Client: The target is SirA, the sporulation inhibitor of replication protein from Bacillaceae: MIGYWIYWMNHEIAAHYANRTEKIVELFREYSDAKAPQKELIARQIRYITEPIPSALIDEALHKQFGRRLDYRSEKSIYMIQTRKAEDEATLILQNRRLMLMVENNEETVVSQMFEALSTITPHFLAVDFRFNGAQWIAQKIEKRKFA

The starting minibinder is: MTVKEIIEEIVKEFGSDSLKSGLAFFFDDPDDDDKKSKKEKLKILKKILKSYKKFSKKLRKKLEKFIKK

Backbone model:
């Protein structure tokens, strides 16, 4: 099982930290390790640098990408793909200011397709791995594959 | 039973340090200001885990009991 936290980064923050995503990862790691009252200060910083995610935009993008697949289903803010052959299981959960992506047995095809769908909304989605070891702009990952 | 103990049980079945970190952060949301109850988050988690073949009946019962408290 692997996972990503996906945040809609503020436009100015995305521009300023385009090549410095480790600084954003450090902020999330500091939040995870912090205690009150420092923890609340860091939480406000995270809310300041990110945007709320409109559910209608997520619903539309995923329906466009996956709506015809037999192995795709959705239930209010939870979106699932479960393939029979590869036993790949991917679940995306929409919260107010973040998406949680959980993946089991992915050959990376489902993740790439989800990132492609999300990139139609904004180029400013940042995927942070569950262990806070790294982050990537999901739009840049799609562009690199097209030109590599 | 605490949230930490439930996370430990789930991680034992799925065997993933990544999942442990992800579940910890799921319950520790910088945006959440304690707006959502732990029970609401556990119901979401149960629904997600129900779709996975590895989710044991024993763990499912433990989670349901905790949600009902």
């Amino acid at each position: 099982m692997i996972g990503y936290w996906i945040y809609w980064m503020n436009h100015e923050i995305a521009a300023h930290y385009a090549n410095r995503t480790e600084k954003i990862v450090e902020l999330f790691r500091e939040y995870s390790d912090a205690k009150a009252p420092q923890k609340e200060l860091i939480a406000r910083q995270i809310r300041y640098i990110t945007e709320p995610i409109p559910s209608a935009l997520i619903d539309e993008a995923l329906h466009k990408q996956f709506g015809r697949r037999l192995d795709y289903r959705s239930e209010k803010s939870i979106y699932m793909i479960q393939t029979r052959k590869a036993e790949d299981e991917a679940t995306l959960i929409l919260q107010n200011r973040r998406l949680m992506l959980m993946v089991e047995n992915n050959e990376e095809t489902v993740v790439s397709q989800m990132f492609e769908a999300l990139s139609t909304i904004t180029p400013h989605f940042l995927a942070v791995d569950f262990r806070f070891n790294g982050a990537q702009w999901i739009a840049q990952k799609i562009e690199k594959r097209k030109f590599a | 039973m605490t949230v930490k103990e439930i996370i430990e049980e789930i991680v034992k079945e799925f065997g993933s340090d990544s999942l442990k970190s992800g579940l910890a952060f799921f319950f520790d949301d910088p945006d959440d200001d304690d707006k959502k109850s732990k029970k609401e988050k556990l119901k979401i988690l149960k629904k997600i885990l129900k779709s996975y073949k590895k989710f044991s009946k024993k763990l499912r019962k433990k989670l349901e009991k905790f949600i009902k408290k």

Consultant: All structures and binding outcomes discussed here are computed predictions, not measurements.

Client: The first step is Ser21Asp/Phe25Ser/Leu63Phe. Binder Ser21 touches target Arg131, binder Phe25 nestles among target Trp5, Tyr7, Phe28, Tyr31 and Phe132, and binder Leu63 has no steady contact. Could these mutations weaken the interaction?

Consultant: Yes, weaker binding is predicted, so the parent sequence stays. Asp21 gains a salt bridge to target Arg131, but Ser25 keeps only Trp5 from that aromatic cluster. Losing the ring is the likely cost, though no mutation is isolated.

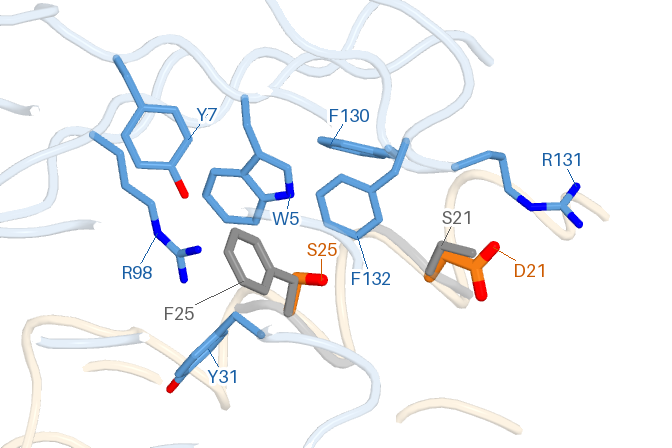
Phe25Ser and Ser21Asp near target Trp5, Tyr31 and Arg131, with old side chains gray, new ones orange and target residues blue. Dashes in these pictures mark polar contacts in a single prediction; the description keeps to bonds found in a majority of the models.

Client: I'm thinking about Asp29Tyr, in a binder loop where the aspartate pairs with target Arg98. Worth it?

Consultant: Not for binding; little change is expected, and it isn't kept. Tyrosine trades the salt bridge for contact with target Tyr31, Ala43 and Ile46, perhaps an even exchange.

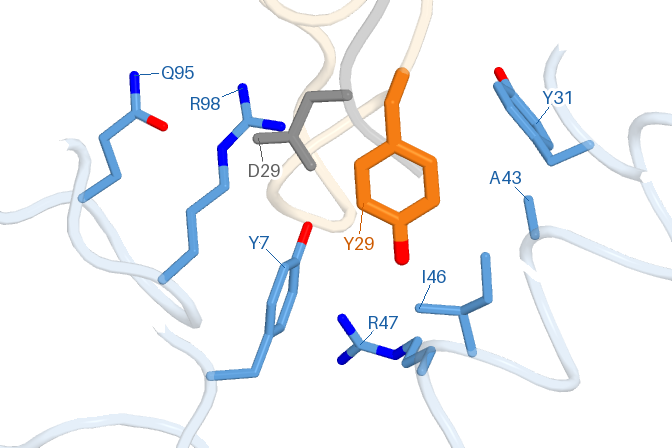
Asp29Tyr beside target Tyr31, Ala43, Ile46 and Arg98.

Client: Asp32, in the same loop, has no lasting target contact. Is Asp32Pro predicted to be affinity-enhancing, affinity-reducing or neutral?

Consultant: Affinity-enhancing, by prediction, and it joins the parent sequence. Pro32 rests against target Arg47, while binder Asp31 loses its salt bridge to target Arg97. Proline may stiffen the loop in a suitable shape.

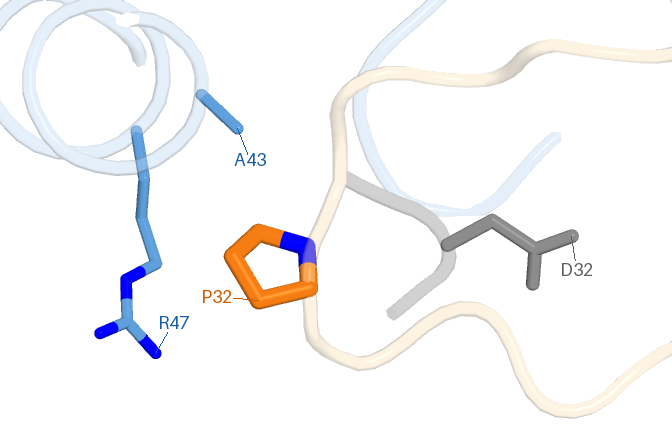
Asp32Pro near target Ala43 and Arg47, with the old binder overlaid on the new pose.

Client: Phe26, in the binder's second helix, lies against target Trp5 and Met100. Would Phe26Lys be expected to bind less well than the parent sequence?

Consultant: Yes, much weaker binding is expected, so Phe26 stays. No reliable bound arrangement emerges, leaving no contacts to interpret. A charged side chain presumably suits that nonpolar patch poorly.

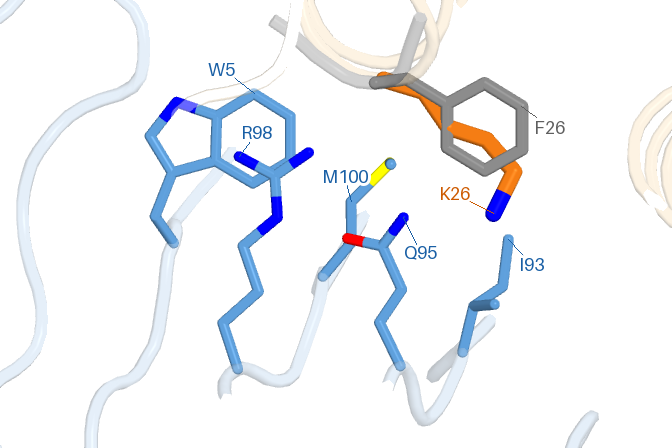
Phe26Lys with target Trp5, Arg98 and Met100.

Client: Binder loop residue Tyr52 touches target Met1 and Glu104 and hydrogen-bonds to Thr91. Could Tyr52Phe weaken the interaction?

Consultant: Unlikely; it is predicted to strengthen it, and is carried forward. Phe52 fits against target Met1, Glu89, Thr91, Met102 and Glu104, and binder Ser51 now hydrogen-bonds to target Thr91. Without its hydroxyl, the ring may settle more snugly.

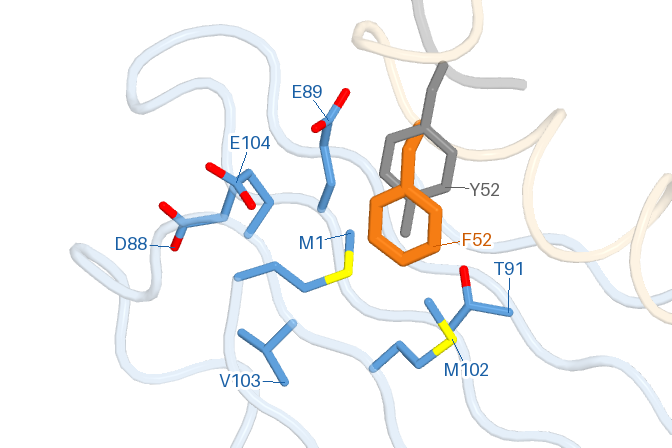
Tyr52Phe among target Met1, Glu89, Thr91, Met102 and Glu104.

Client: Binder Asp29 still pairs with target Arg98, and its backbone now bonds to target Tyr31. Is Asp29Tyr worth it on this parent sequence?

Consultant: Probably not; binding is predicted to fall, so Asp29 stays. Tyrosine touches target Ile46 and Arg98 but loses both the salt bridge and the backbone bond. With Pro32 in place, the loop may accommodate it less easily than the original loop.

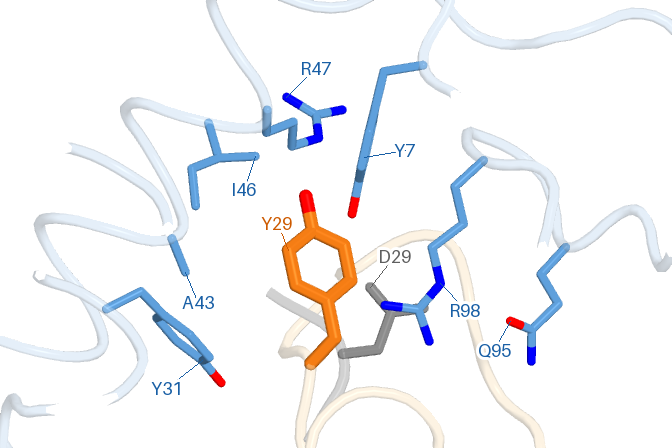
Asp29Tyr near target Tyr31, Ile46 and Arg98.

Client: Leu49, in the binder's third helix, only grazes target Met102. How would you classify Leu49Phe?

Consultant: Strongly affinity-reducing in the prediction, and it is dropped. The ring meets Met102 more fully, but binder Ser18 and Ser21 lose hydrogen bonds to the target backbone. The extra bulk may disturb how the helices sit.

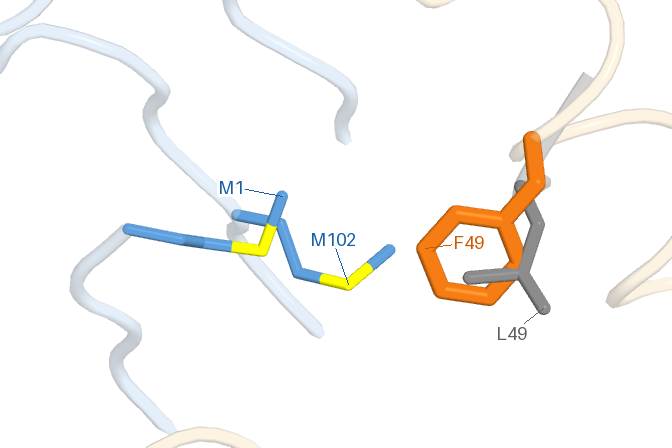
Leu49Phe beside target Met1 and Met102.

Client: Binder loop residue Asp28 hydrogen-bonds to target Tyr31 and forms a salt bridge with Lys39. Would Asp28Tyr be expected to bind less well?

Consultant: Yes, weaker binding is predicted, and Asp28 remains. Tyrosine offers only a backbone bond to Tyr31. The short, negative side chain probably matters for pairing with the target's lysine.

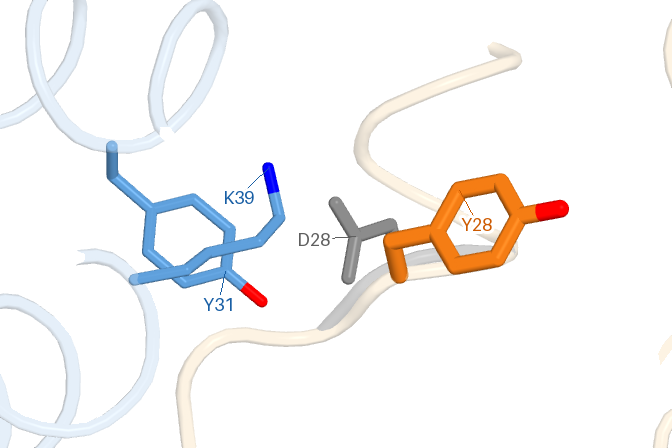
Asp28Tyr with target Tyr31 and Lys39.

Client: Could Phe52Met weaken the interaction? The binder's ring currently contacts target Met1, Glu89, Thr91, Met102 and Glu104.

Consultant: Yes, a large loss is predicted, so the parent sequence stands. Methionine merely brushes target Met1, Gln82 and Glu89, and other binder contacts with Met1 disappear. A flexible chain seems a poor substitute for a broad, flat ring.

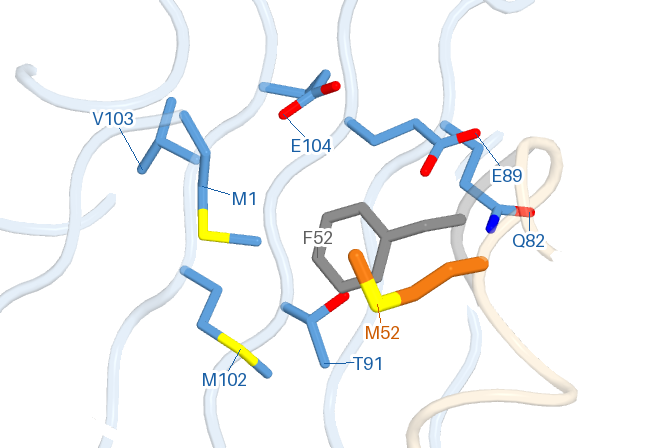
Phe52Met near target Met1, Gln82, Glu89 and Met102.

Client: I'm considering Ile48Arg/Lys53Thr/Lys54Arg. Binder Ile48 touches target Ile93 and Met100, while the lysines pair with target Glu87 and Glu104, respectively. Worth it?

Consultant: Probably not; predicted binding falls sharply, and none is kept. The binder shifts, Arg48 reaches the backbone of target Lys76 and Leu94, and neither Thr53 nor Arg54 holds a steady contact. Both the lost salt bridges and a charge at a nonpolar site could contribute.

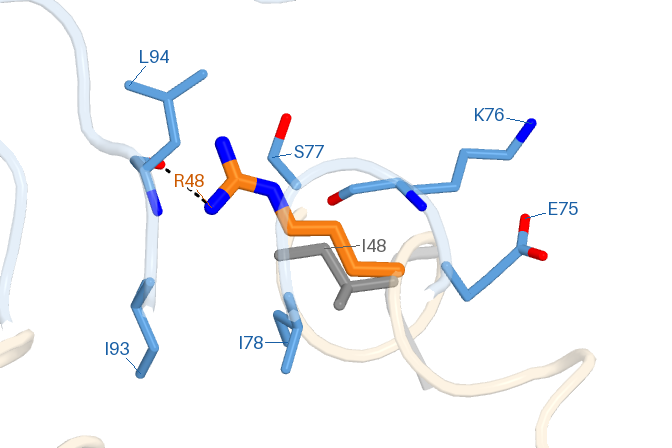
Ile48Arg near target Lys76, Ile78 and Leu94, with the old binder overlaid on the new pose.

Client: Gly22, in the binder's second helix, skims target Trp5 and Phe130. Classify Gly22Val.

Consultant: It is computed to be strongly affinity-reducing, so glycine stays. Valine contacts Phe130, but binder Phe14, Ser16 and Ser18 lose interactions with target Met1. A branched side chain here may wedge the surfaces apart.

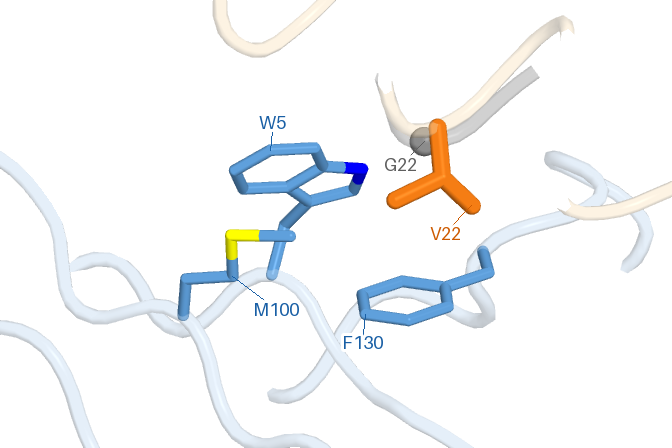
Gly22Val beside target Trp5, Met100 and Phe130.

Client: Back at binder Asp29, the partner of target Arg98, would Asp29Gln be expected to bind less well?

Consultant: Yes, far weaker binding is predicted, and it is set aside. Glutamine keeps the backbone bond to target Tyr31 and hydrogen-bonds to Gln95, but loses the salt bridge. Tyrosine loses that too at less or no cost, so charge alone doesn't explain the size of this drop.

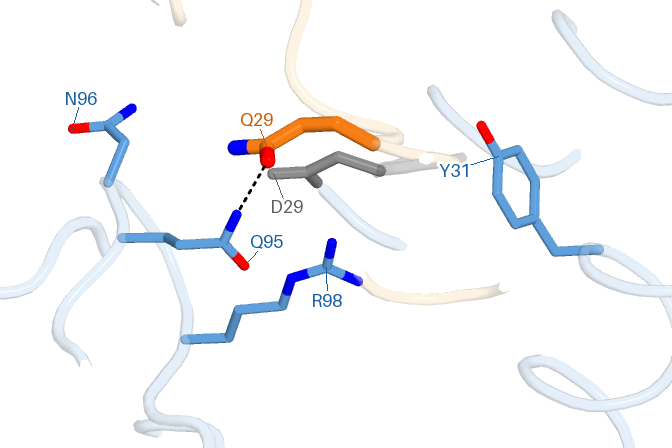
Asp29Gln with target Tyr31, Gln95 and Arg98.

Client: Phe52His changes the binder ring lying against target Met1, Met102 and their neighbours. Could it weaken the interaction?

Consultant: Yes, it is expected to weaken it greatly, so Phe52 stays. Histidine hydrogen-bonds to target Glu89 and lies against it, but gives up the other contacts. Its ring is probably too small and polar for this site.

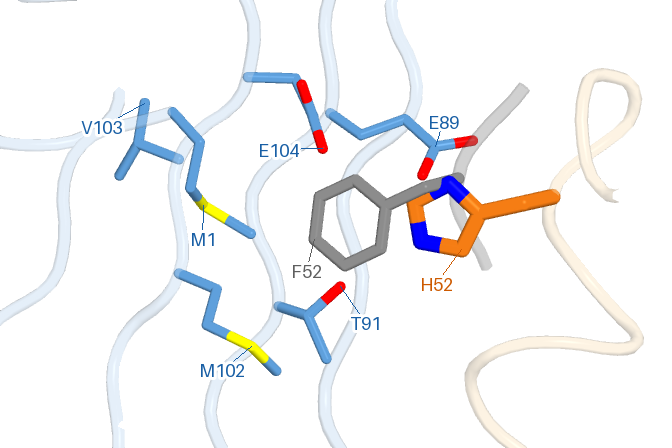
Phe52His among target Met1, Glu89, Thr91 and Met102.

Client: Is Asp17Tyr/Pro30Asn/Phe52Glu worthwhile? Binder Asp17 just reaches target Arg131, binder Pro30 sits against target Tyr31, Ala43 and Ile46, and Phe52 occupies the site we just discussed.

Consultant: Probably not; a steep fall in binding is predicted, and the parent sequence holds. Tyr17 stays marginal, Asn30 leaves target Ala43 and Ile46 for Lys39, and Glu52 lies near target Glu89 and Glu104. Charge repulsion and lost nonpolar contact are plausible causes, but this step can't separate them.

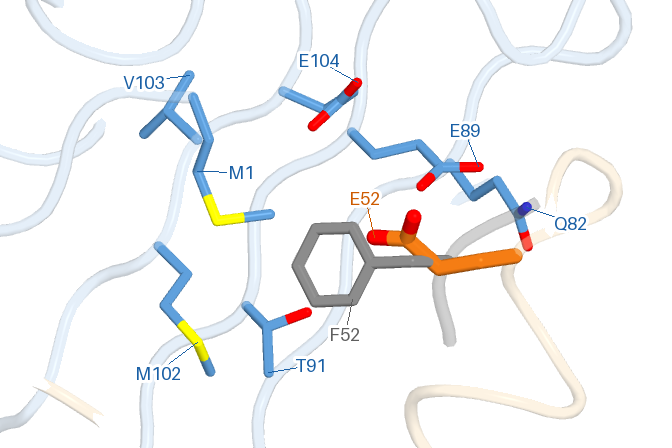
Phe52Glu near target Met1, Glu89 and Glu104.

Client: Classify Asp17Thr/Phe26Leu/Asp28Ile. Binder Asp17 grazes target Arg131, Phe26 meets target Trp5 and Met100, and Asp28 engages target Tyr31 and Lys39.

Consultant: Strongly affinity-reducing as modelled, and not carried forward. The binder has no dependable placement, so contacts can't explain it. Other mutations at positions 26 and 28 also lower predicted binding, making those the likelier causes.

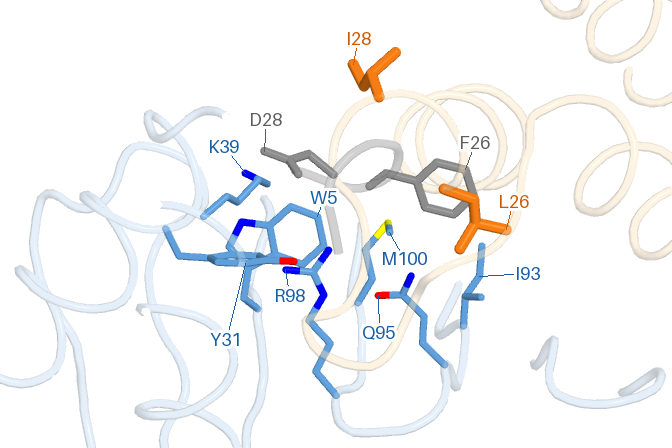
Phe26Leu and Asp28Ile with target Trp5, Tyr31, Lys39 and Met100.

Client: Binder Ser18 and Ser21 hydrogen-bond to the backbone of target Met1 and Phe130, respectively, and Ile48 touches target Ile93 and Met100. Would Ser18Ala/Ser21Asp/Ile48Ala be expected to bind less well?

Consultant: No, better binding is predicted, and this becomes the parent sequence. Ala18 touches target Arg131, and Asp21 forms a salt bridge with it. Ala48 keeps contact with target Ile93 and makes a backbone bond to Thr91, while binder Ile44 now meets target Ile78 and Ile93. The charge pair and a closer-seated helix may both help, but no single mutation can be credited.

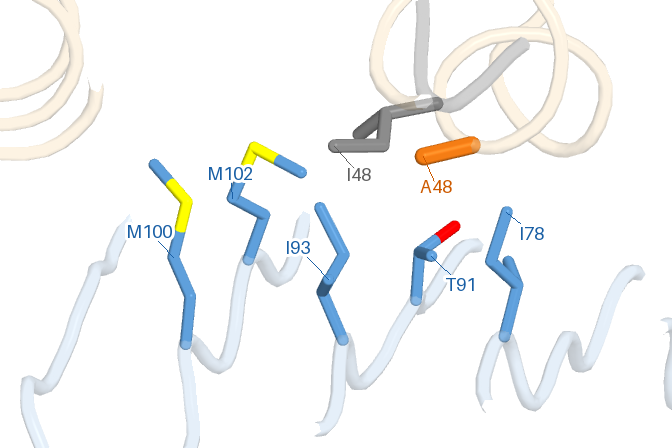
Ile48Ala near target Ile78, Thr91 and Ile93.

Client: Which design comes out best overall?

Consultant: The one carrying Ser18Ala/Ser21Asp/Asp32Pro/Ile48Ala/Tyr52Phe, predicted to bind far better than the start: MTVKEIIEEIVKEFGSDALKDGLAFFFDDPDPDDKKSKKEKLKILKKALKSFKKFSKKLRKKLEKFIKK

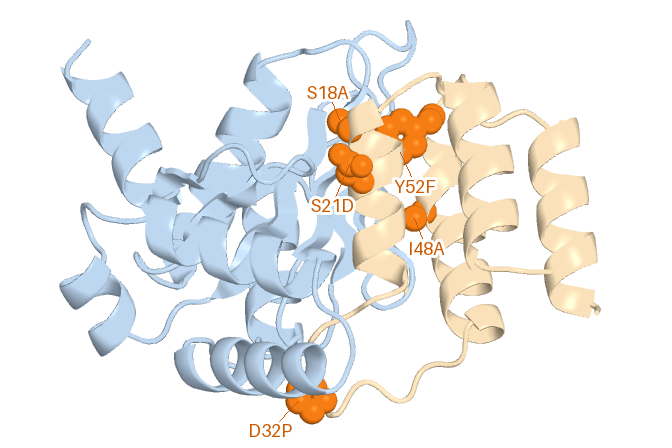
The final complex, with SirA pale blue, the binder pale orange and side chains that differ from the start as orange spheres.

Client: So what does SirA want from a binder?

Consultant: The predictions favor phenylalanine anchors at binder position 25, in the target's aromatic cluster; at 26, against target Trp5 and Met100; and at 52, beside target Met1 and Met102. In the binder loop, they favor aspartates at 28 and 29, facing target Lys39 and Arg98, and prolines at 30 and 32, against the target helix bearing Ile46 and Arg47. Aspartate at 21, opposite target Arg131, is favored in combination with alanines at 18 and 48.

They argue against added bulk at binder positions 22 and 49, lysine at 26, and methionine or polar side chains at 52. Less certainly, they disfavor arginine at 48 together with replacing the lysines at 53 and 54, which face target glutamates.